Student: What surface does this nanobody cover on the invertebrate large ribosomal subunit protein eL27?

Tutor: A hydrophobic patch formed by strands and loops, along with the target's C-terminal tail. All structures and binding changes here are computed, not observed.

Student: Here is the target: MGKIMRPNKVVLILSGKYAGRKAVIVKNNDDGTPDKQYGHALVAGIDRYPRKVTRRMGKKKLTKYSKIKPFLKVYNYNHLMPTRYTVEIPFDKSVVNKETWKDPAKRRKSRREVKAKFEERYKSKKNPWFFQKLRF

And the starting nanobody, numbered sequentially along its chain: DVQLVESGGGVVQPGGSLRLSCVASGYSYTLNSYGWYRQAPGKEREKVAHILGNILKIYADSAKGRFTISRDESKNTVYLQMNSLRPEDTAAYYCRALDVDYQDDYWGQGTLVTVSS

Folding the sequences together gives this model.
């Protein structure tokens, strides 16, 4: 379990508001902390997925269709399902971490960083599976 | 190879209950999603319920409140508890296993449920 839950691992959310969404692990903690005595991870995920884009699309339309609504949240490992996929996105770790997550003012900045990086990655057409909504 | 075997179908009166079982056998470490589907004569196969990671449960509107999907990982078995059965629930019920990583679909042979007086 712990070796599977590593930074950049893509996971599926199994419970709560974002159930069914894809996310990437930003920071994991296999052994727990004094306040959370279980394996848990900070994840950056996709709440609202981007629209499909085409090769002929103009720059303005490409930007519009590439909009992503992200989320940032801590989950117990039991509420995450690891996939075989990884997505390596270089988040600014001074902005996106557990400490900034706990502070509402800093959380807004963290969310903007995640949004910008996700949208940049999607526009480059990397990791298409991550940016597709999972259908059941 | 993954094999799915359904059981628990039969004939039951309206208002009755049945519990369907689906035993998965064979080798798969990436298999992580299970569902129940049904097909009445002359109709397309439709989703009834799906379970991901023993936690995320998704139901069709027709099943909500009456059916419960569950999984026992130790027995590699998925269940569908069907309560308050109606004649329109009459169908062949199929177990589905979906490997999210490899996008492989596996289907059982089906078990027949008949709800009639």
């Amino acid at each position: 379990m712990g070796k599977i839950m590593r930074p950049n691992k893509v996971v599926l959310i199994l419970s709560g508001k974002y159930a069914g969404r894809k996310a990437v692990i930003v920071k994991n903690n296999d052994d727990g902390t004094p306040d959370k005595q279980y394996g848990h991870a900070l994840v950056a995920g996709i709440d609202r997925y981007p629209r499909k884009v085409t090769r002929r699309m103009g720059k303005k339309k490409l930007t519009k269709y590439s909009k992503i609504k992200p989320f940032l949240k801590v989950y117990n490992y039991n509420h995450l399902m690891p996939t075989r996929y990884t997505v390596e996105i270089p988040f600014d770790k001074s902005v996106v971490n557990k400490e900034t997550w706990k502070d509402p003012a800093k959380r807004r900045k963290s969310r903007r960083e995640v949004k910008a990086k996700f949208e940049e990655r999607y526009k480059s057409k990397k990791n298409p599976w991550f940016f597709q909504k999972l259908r059941f | 190879d993954v094999q799915l075997v359904e059981s628990g179908g039969g004939v039951v009166q309206p208002g009755g209950s049945l519990r369907l079982s689906c035993v998965a056998s064979g080798y798969s470490y990436t298999l992580n999603s299970y569902g129940w589907y049904r097909q009445a004569p002359g109709k397309e196969r439709e989703k009834v319920a799906h379970i991901l990671g023993n936690i995320l449960k998704i139901y069709a509107d027709s099943a909500k409140g009456r059916f419960t999907i569950s999984r026992d990982e130790s027995k590699n078995t998925v269940y569908l508890q069907m309560n308050s059965l109606r004649p329109e629930d009459t169908a062949a019920y199929y177990c589905r296993a979906l490997d999210v990583d490899y996008q492989d679909d596996y289907w059982g042979q089906g078990t027949l449920v008949t709800v009639s007086s």

Does L56->Y + D101->E in the binder strengthen binding?

Tutor: Yes, stronger binding is predicted. In CDR2, Y56 keeps leucine's contacts with target L14 and A19 and adds G20 and F136. In CDR3, E101 retains the backbone hydrogen bonds to target R84 and Y85 and, being longer, reaches K3 for a salt bridge. Either mutation could be responsible, and both enter the baseline.

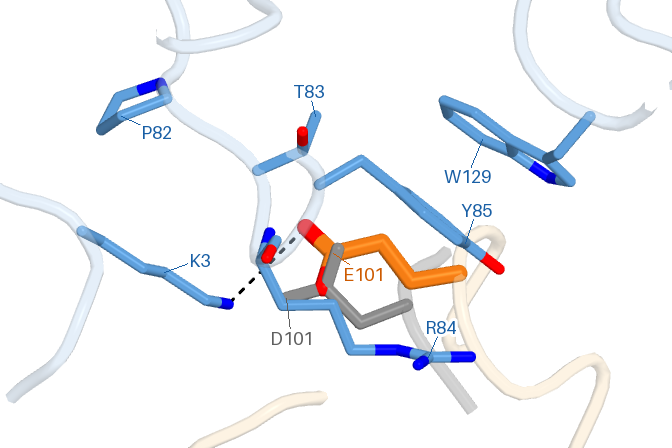
D101->E near target K3, R84 and Y85, with the old side chain gray, the new one orange and target residues blue. The close-ups each come from a single predicted structure, whose polar contacts are dashed; the text follows the consensus of the predictions, so the two can differ.

Student: Would you expect S33->A to loosen the hold?

Tutor: No, it is predicted to tighten it, so A33 stays. Both side chains at this CDR1 position touch target F136, and binder L98 now joins them. Shedding a hydroxyl may suit the aromatic neighbor.

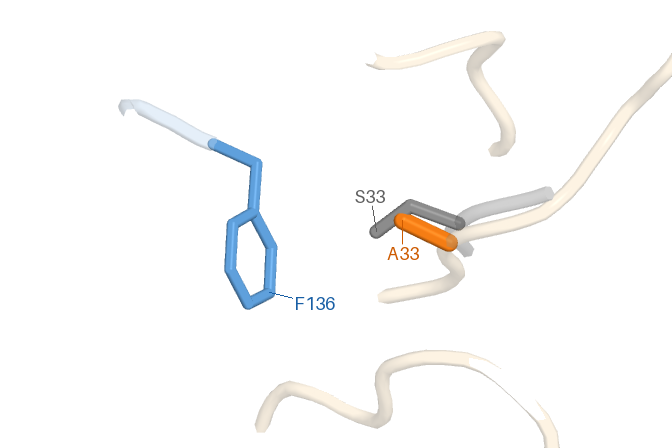
S33->A beside target F136.

Student: Tighter or looser after I55->V + V100->E?

Tutor: Far looser, by prediction, with no reliable placement on the target. Binder I55 lies against target L14, and V100 against L134 and F136. Shortening one could lose contact, while charging the other could put a carboxylate in oily surroundings.

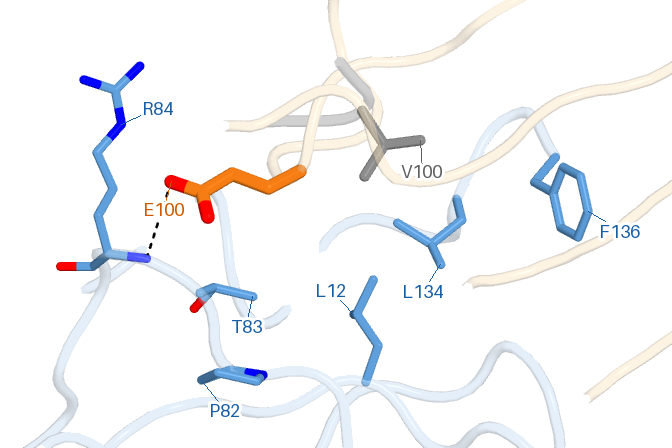
V100->E near target L12, L134 and F136.

Student: Is L52->F + I55->Q bad news for binding?

Tutor: Yes, predicted binding suffers badly, and the binder's position becomes uncertain. In the baseline, CDR2's L52 nestles among target L14, M81 and F136. A rigid ring may not fit there, and glutamine is a polar partner for L14.

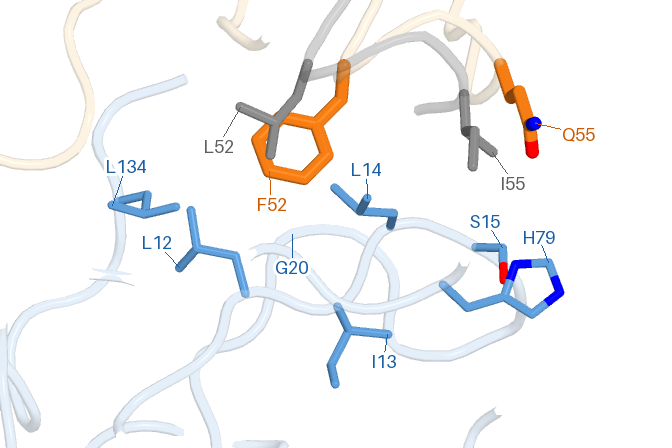
L52->F + I55->Q near target L12, I13 and L14.

Student: True or false: L52->W + Y102->F binds less tightly than the baseline.

Tutor: True, much less tightly in the prediction, which yields no trustworthy arrangement. Tryptophan may crowd leucine's site, while phenylalanine lacks the hydroxyl of CDR3's Y102, a residue that hydrogen-bonds to target R84.

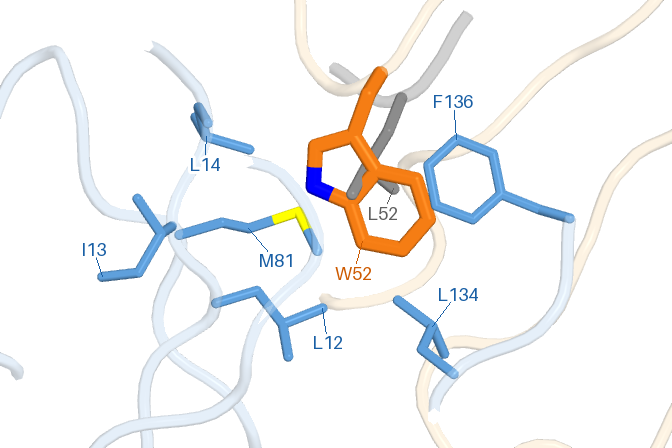
L52->W among target L14, M81 and F136.

Student: Might L52->A + G53->T bind more poorly?

Tutor: Yes, far poorer binding is expected, without a dependable bound structure. Alanine would leave much of leucine's space empty. Binder G53 only grazes target M81, but threonine could restrict the loop's shape.

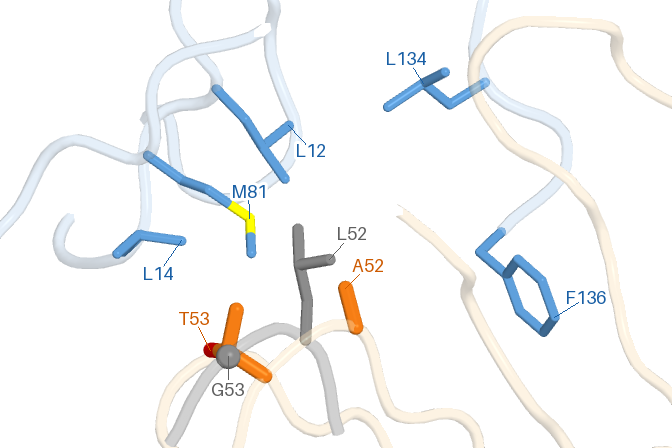
L52->A + G53->T near target L14, M81 and F136.

Student: Does L98->R + Y102->L improve on the baseline?

Tutor: Yes, predicted binding strengthens, and both carry forward. CDR3's R98 keeps leucine's contact with target F136, lies along R135 and hydrogen-bonds to its backbone. Arginine's long stem and polar tip seem suited to doing both jobs. L102 still touches target R84 but loses the hydrogen bond, while binder V100 gains one to W129 through its backbone.

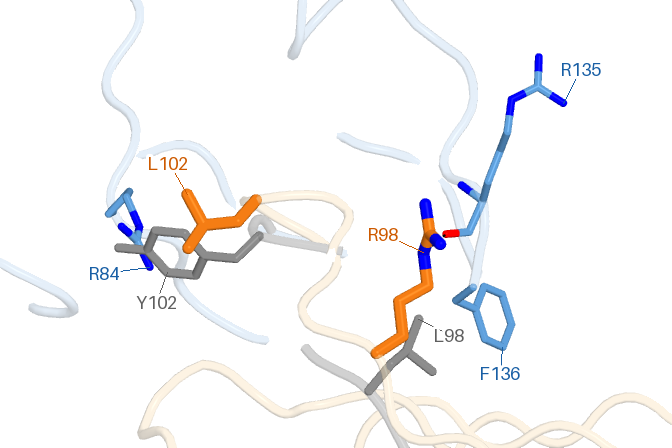
L98->R + Y102->L beside target R84, R135 and F136.

Student: Would you expect H50->L + R96->G to loosen the hold?

Tutor: Yes, the modelled hold loosens greatly. CDR2's H50 hydrogen-bonds to the backbone of target F136; leucine touches that residue but cannot make the bond. Glycine loses R96's faint contact with F136 and may make CDR3 floppier. Binder I58 also leaves F136, and new hydrogen bonds elsewhere apparently cannot compensate.

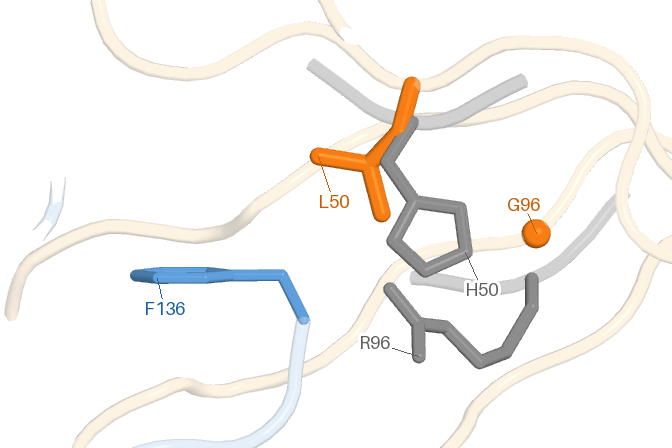
H50->L + R96->G beside target F136.

Student: Tighter or looser with L52->M + Y56->I?

Tutor: Much looser, as computed, with no clear binding position. Methionine is hydrophobic but may fill L52's site less snugly, and isoleucine may not span target L14, A19, G20 and F136 as Y56 does.

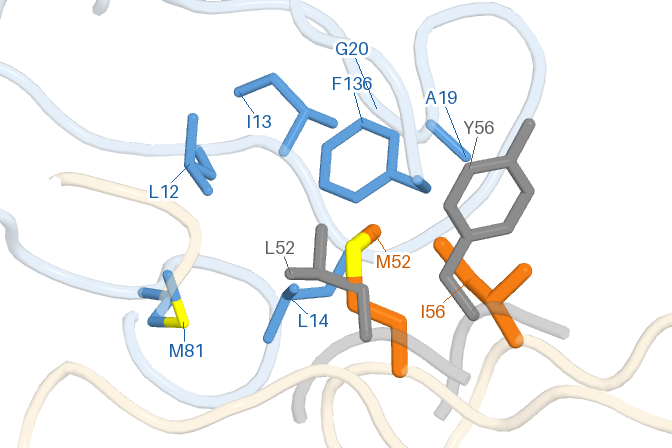
L52->M + Y56->I near target L14, A19, M81 and F136.

Student: Does L52->M + Q103->K spell trouble?

Tutor: Yes, predicted binding falls sharply, again without a credible placement. CDR3's Q103 merely brushes target W129 and Q132. Methionine is the shared suspect in these two variants, though lysine could also be unwelcome on this basic target.

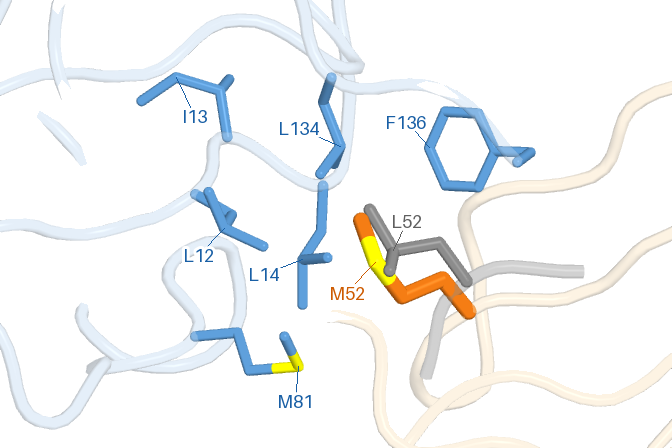
L52->M among target L12, L14, M81 and F136.

Student: True or false: L52->Y alone binds less tightly.

Tutor: True, far less tightly by prediction, and the complex is poorly defined. Here position 52 is responsible by itself. A bulky ring with a hydroxyl probably cannot replace leucine among target L12, L14, M81 and F136.

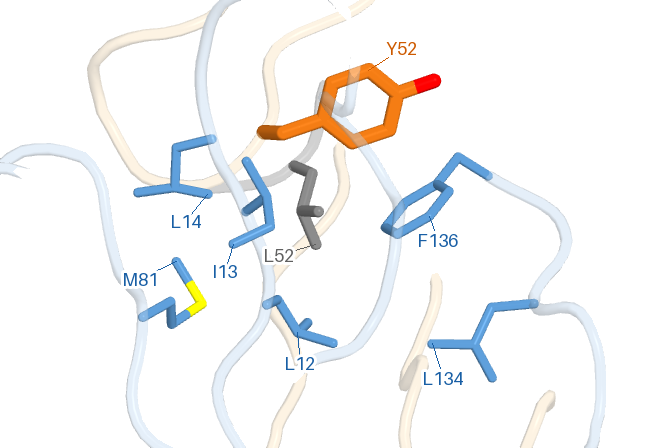
L52->Y among target L12, L14, M81 and F136.

Student: Might S28->T + Q103->E bind more poorly?

Tutor: No, it is expected to bind better, and becomes the baseline. The contacts don't explain why: CDR1's position 28 has no lasting target contact either way, and E103 only skims W129 and Q132, as glutamine does. General attraction to a positively charged target is a possibility.

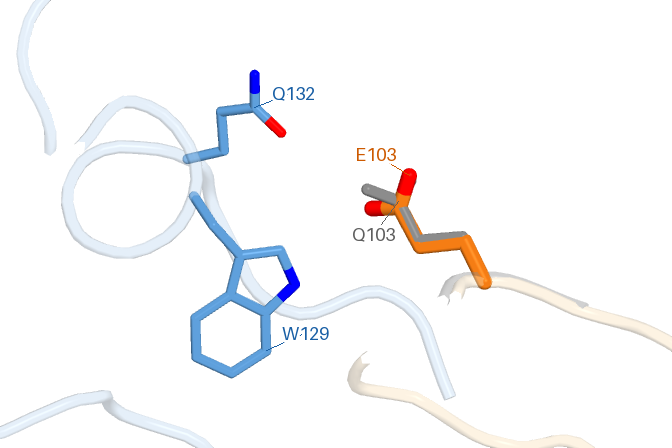
Q103->E near target W129 and Q132.

Student: Does T30->R + I58->R give stronger binding?

Tutor: No, predicted binding weakens. CDR1's position 30 makes no consistent contact before or after. In CDR2, R58 gives up isoleucine's contact with target F136 and only grazes A19. Binder A33 also leaves F136, and R96 replaces H50 in hydrogen-bonding to its backbone.

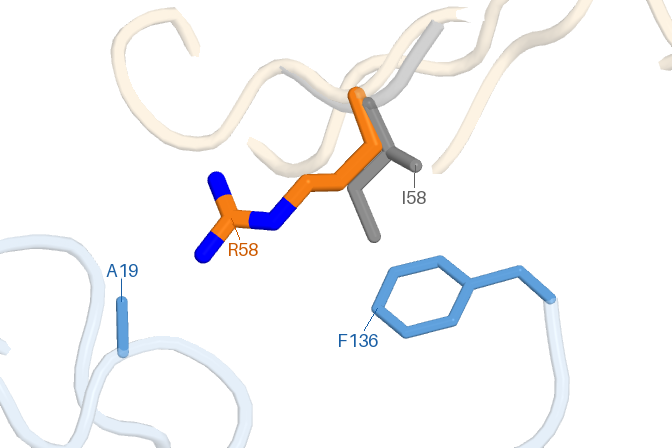
I58->R near target A19 and F136.

Student: Would you expect I58->R by itself to loosen the hold?

Tutor: Yes, it loosens in the prediction, so T30->R isn't needed for a loss. Position 58 again leaves target F136, and binder R98 loses its grip on R135. A compact hydrophobic side chain seems to support this tail better.

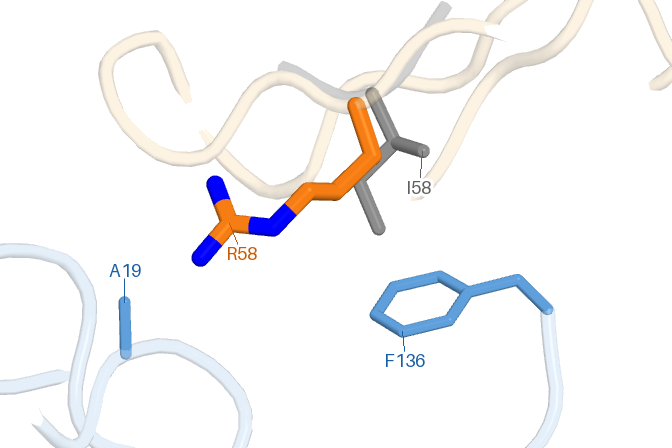
I58->R beside target A19 and F136.

Student: Tighter or looser after L52->I + I58->R?

Tutor: Far looser, computationally, a bigger drop than with I58->R alone. I52 keeps target M81, L134 and F136 but loses L12 and L14, while R58 and binder Y56 both lose F136.

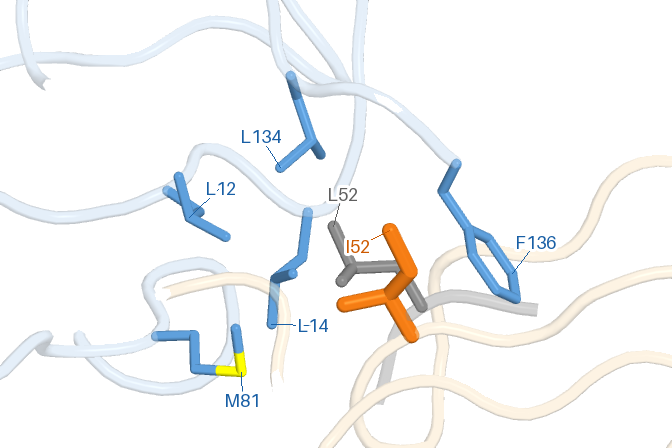
L52->I among target L12, L14, M81, L134 and F136.

Student: Is L52->I on its own bad news?

Tutor: Yes, predicted binding suffers heavily. Of leucine's target partners, only M81 remains, and binder H50 loses its hydrogen bond to F136. Isoleucine is the same size as leucine but branches closer to the backbone, so shape appears decisive.

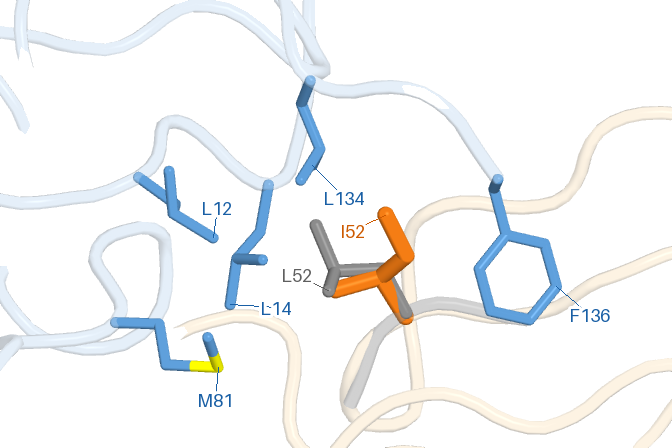
L52->I near target L14, M81 and F136.

Student: True or false: A33->S + Y56->L + L102->E binds less tightly than the baseline.

Tutor: False; it is predicted to bind more tightly, and all three are kept. E102 turns a nonpolar contact with target R84 into a salt bridge. S33 only brushes F136, while L56 loses G20 but holds L14, A19 and F136. Binder R96 takes over H50's hydrogen bond to F136, despite lying near the like charge of R135. The salt bridge is a plausible cause, but it isn't isolated, and the two reversions may be merely tolerated.

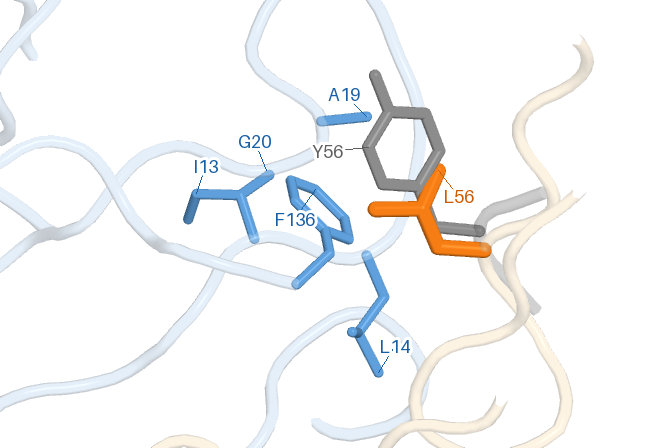
Y56->L near target L14, A19, G20 and F136.

Student: Which design comes out best overall?

Tutor: That last variant, with a confidently modelled interface and far better predicted binding than the start. Its net mutations are S28->T + L98->R + D101->E + Y102->E + Q103->E, giving: DVQLVESGGGVVQPGGSLRLSCVASGYTYTLNSYGWYRQAPGKEREKVAHILGNILKIYADSAKGRFTISRDESKNTVYLQMNSLRPEDTAAYYCRARDVEEEDDYWGQGTLVTVSS

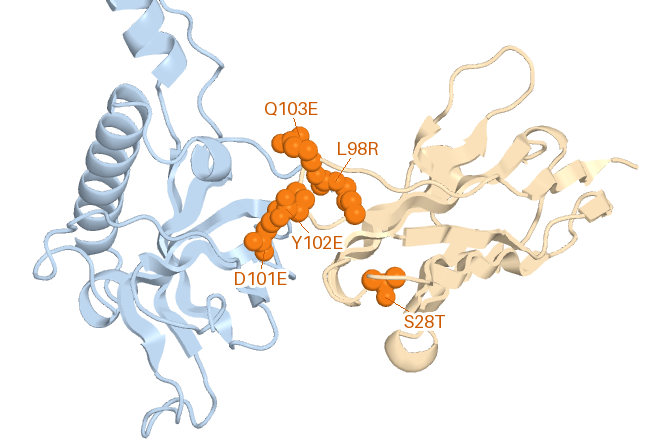
The final complex, with the target pale blue, the binder pale orange and side chains that differ from the start as orange spheres.

Student: So what does this target want from a binder?

Tutor: The predictions favor a close hydrophobic fit bordered by acidic residues. Binder L52 sits among target L14, M81 and F136, and every variant replacing it fares far worse, though only tyrosine and isoleucine appear alone. Around it, binder I55 and L56 cover L14, H50 and I58 meet F136, and V100 meets L134. Position 56 accommodates leucine or tyrosine, and 33 serine or alanine.

In CDR3, they favor arginines at 96 and 98 that hydrogen-bond to the backbone of the target's tail, and acids facing its basic side chains: E101 with K3 and R84, E102 with R84, and the original D105 with R135. Support for these comes from contacts and combined mutations.

They argue against reshaping position 52 or putting arginine at 58 and, less certainly, against charging 100, altering 55, or removing H50 and R96 together.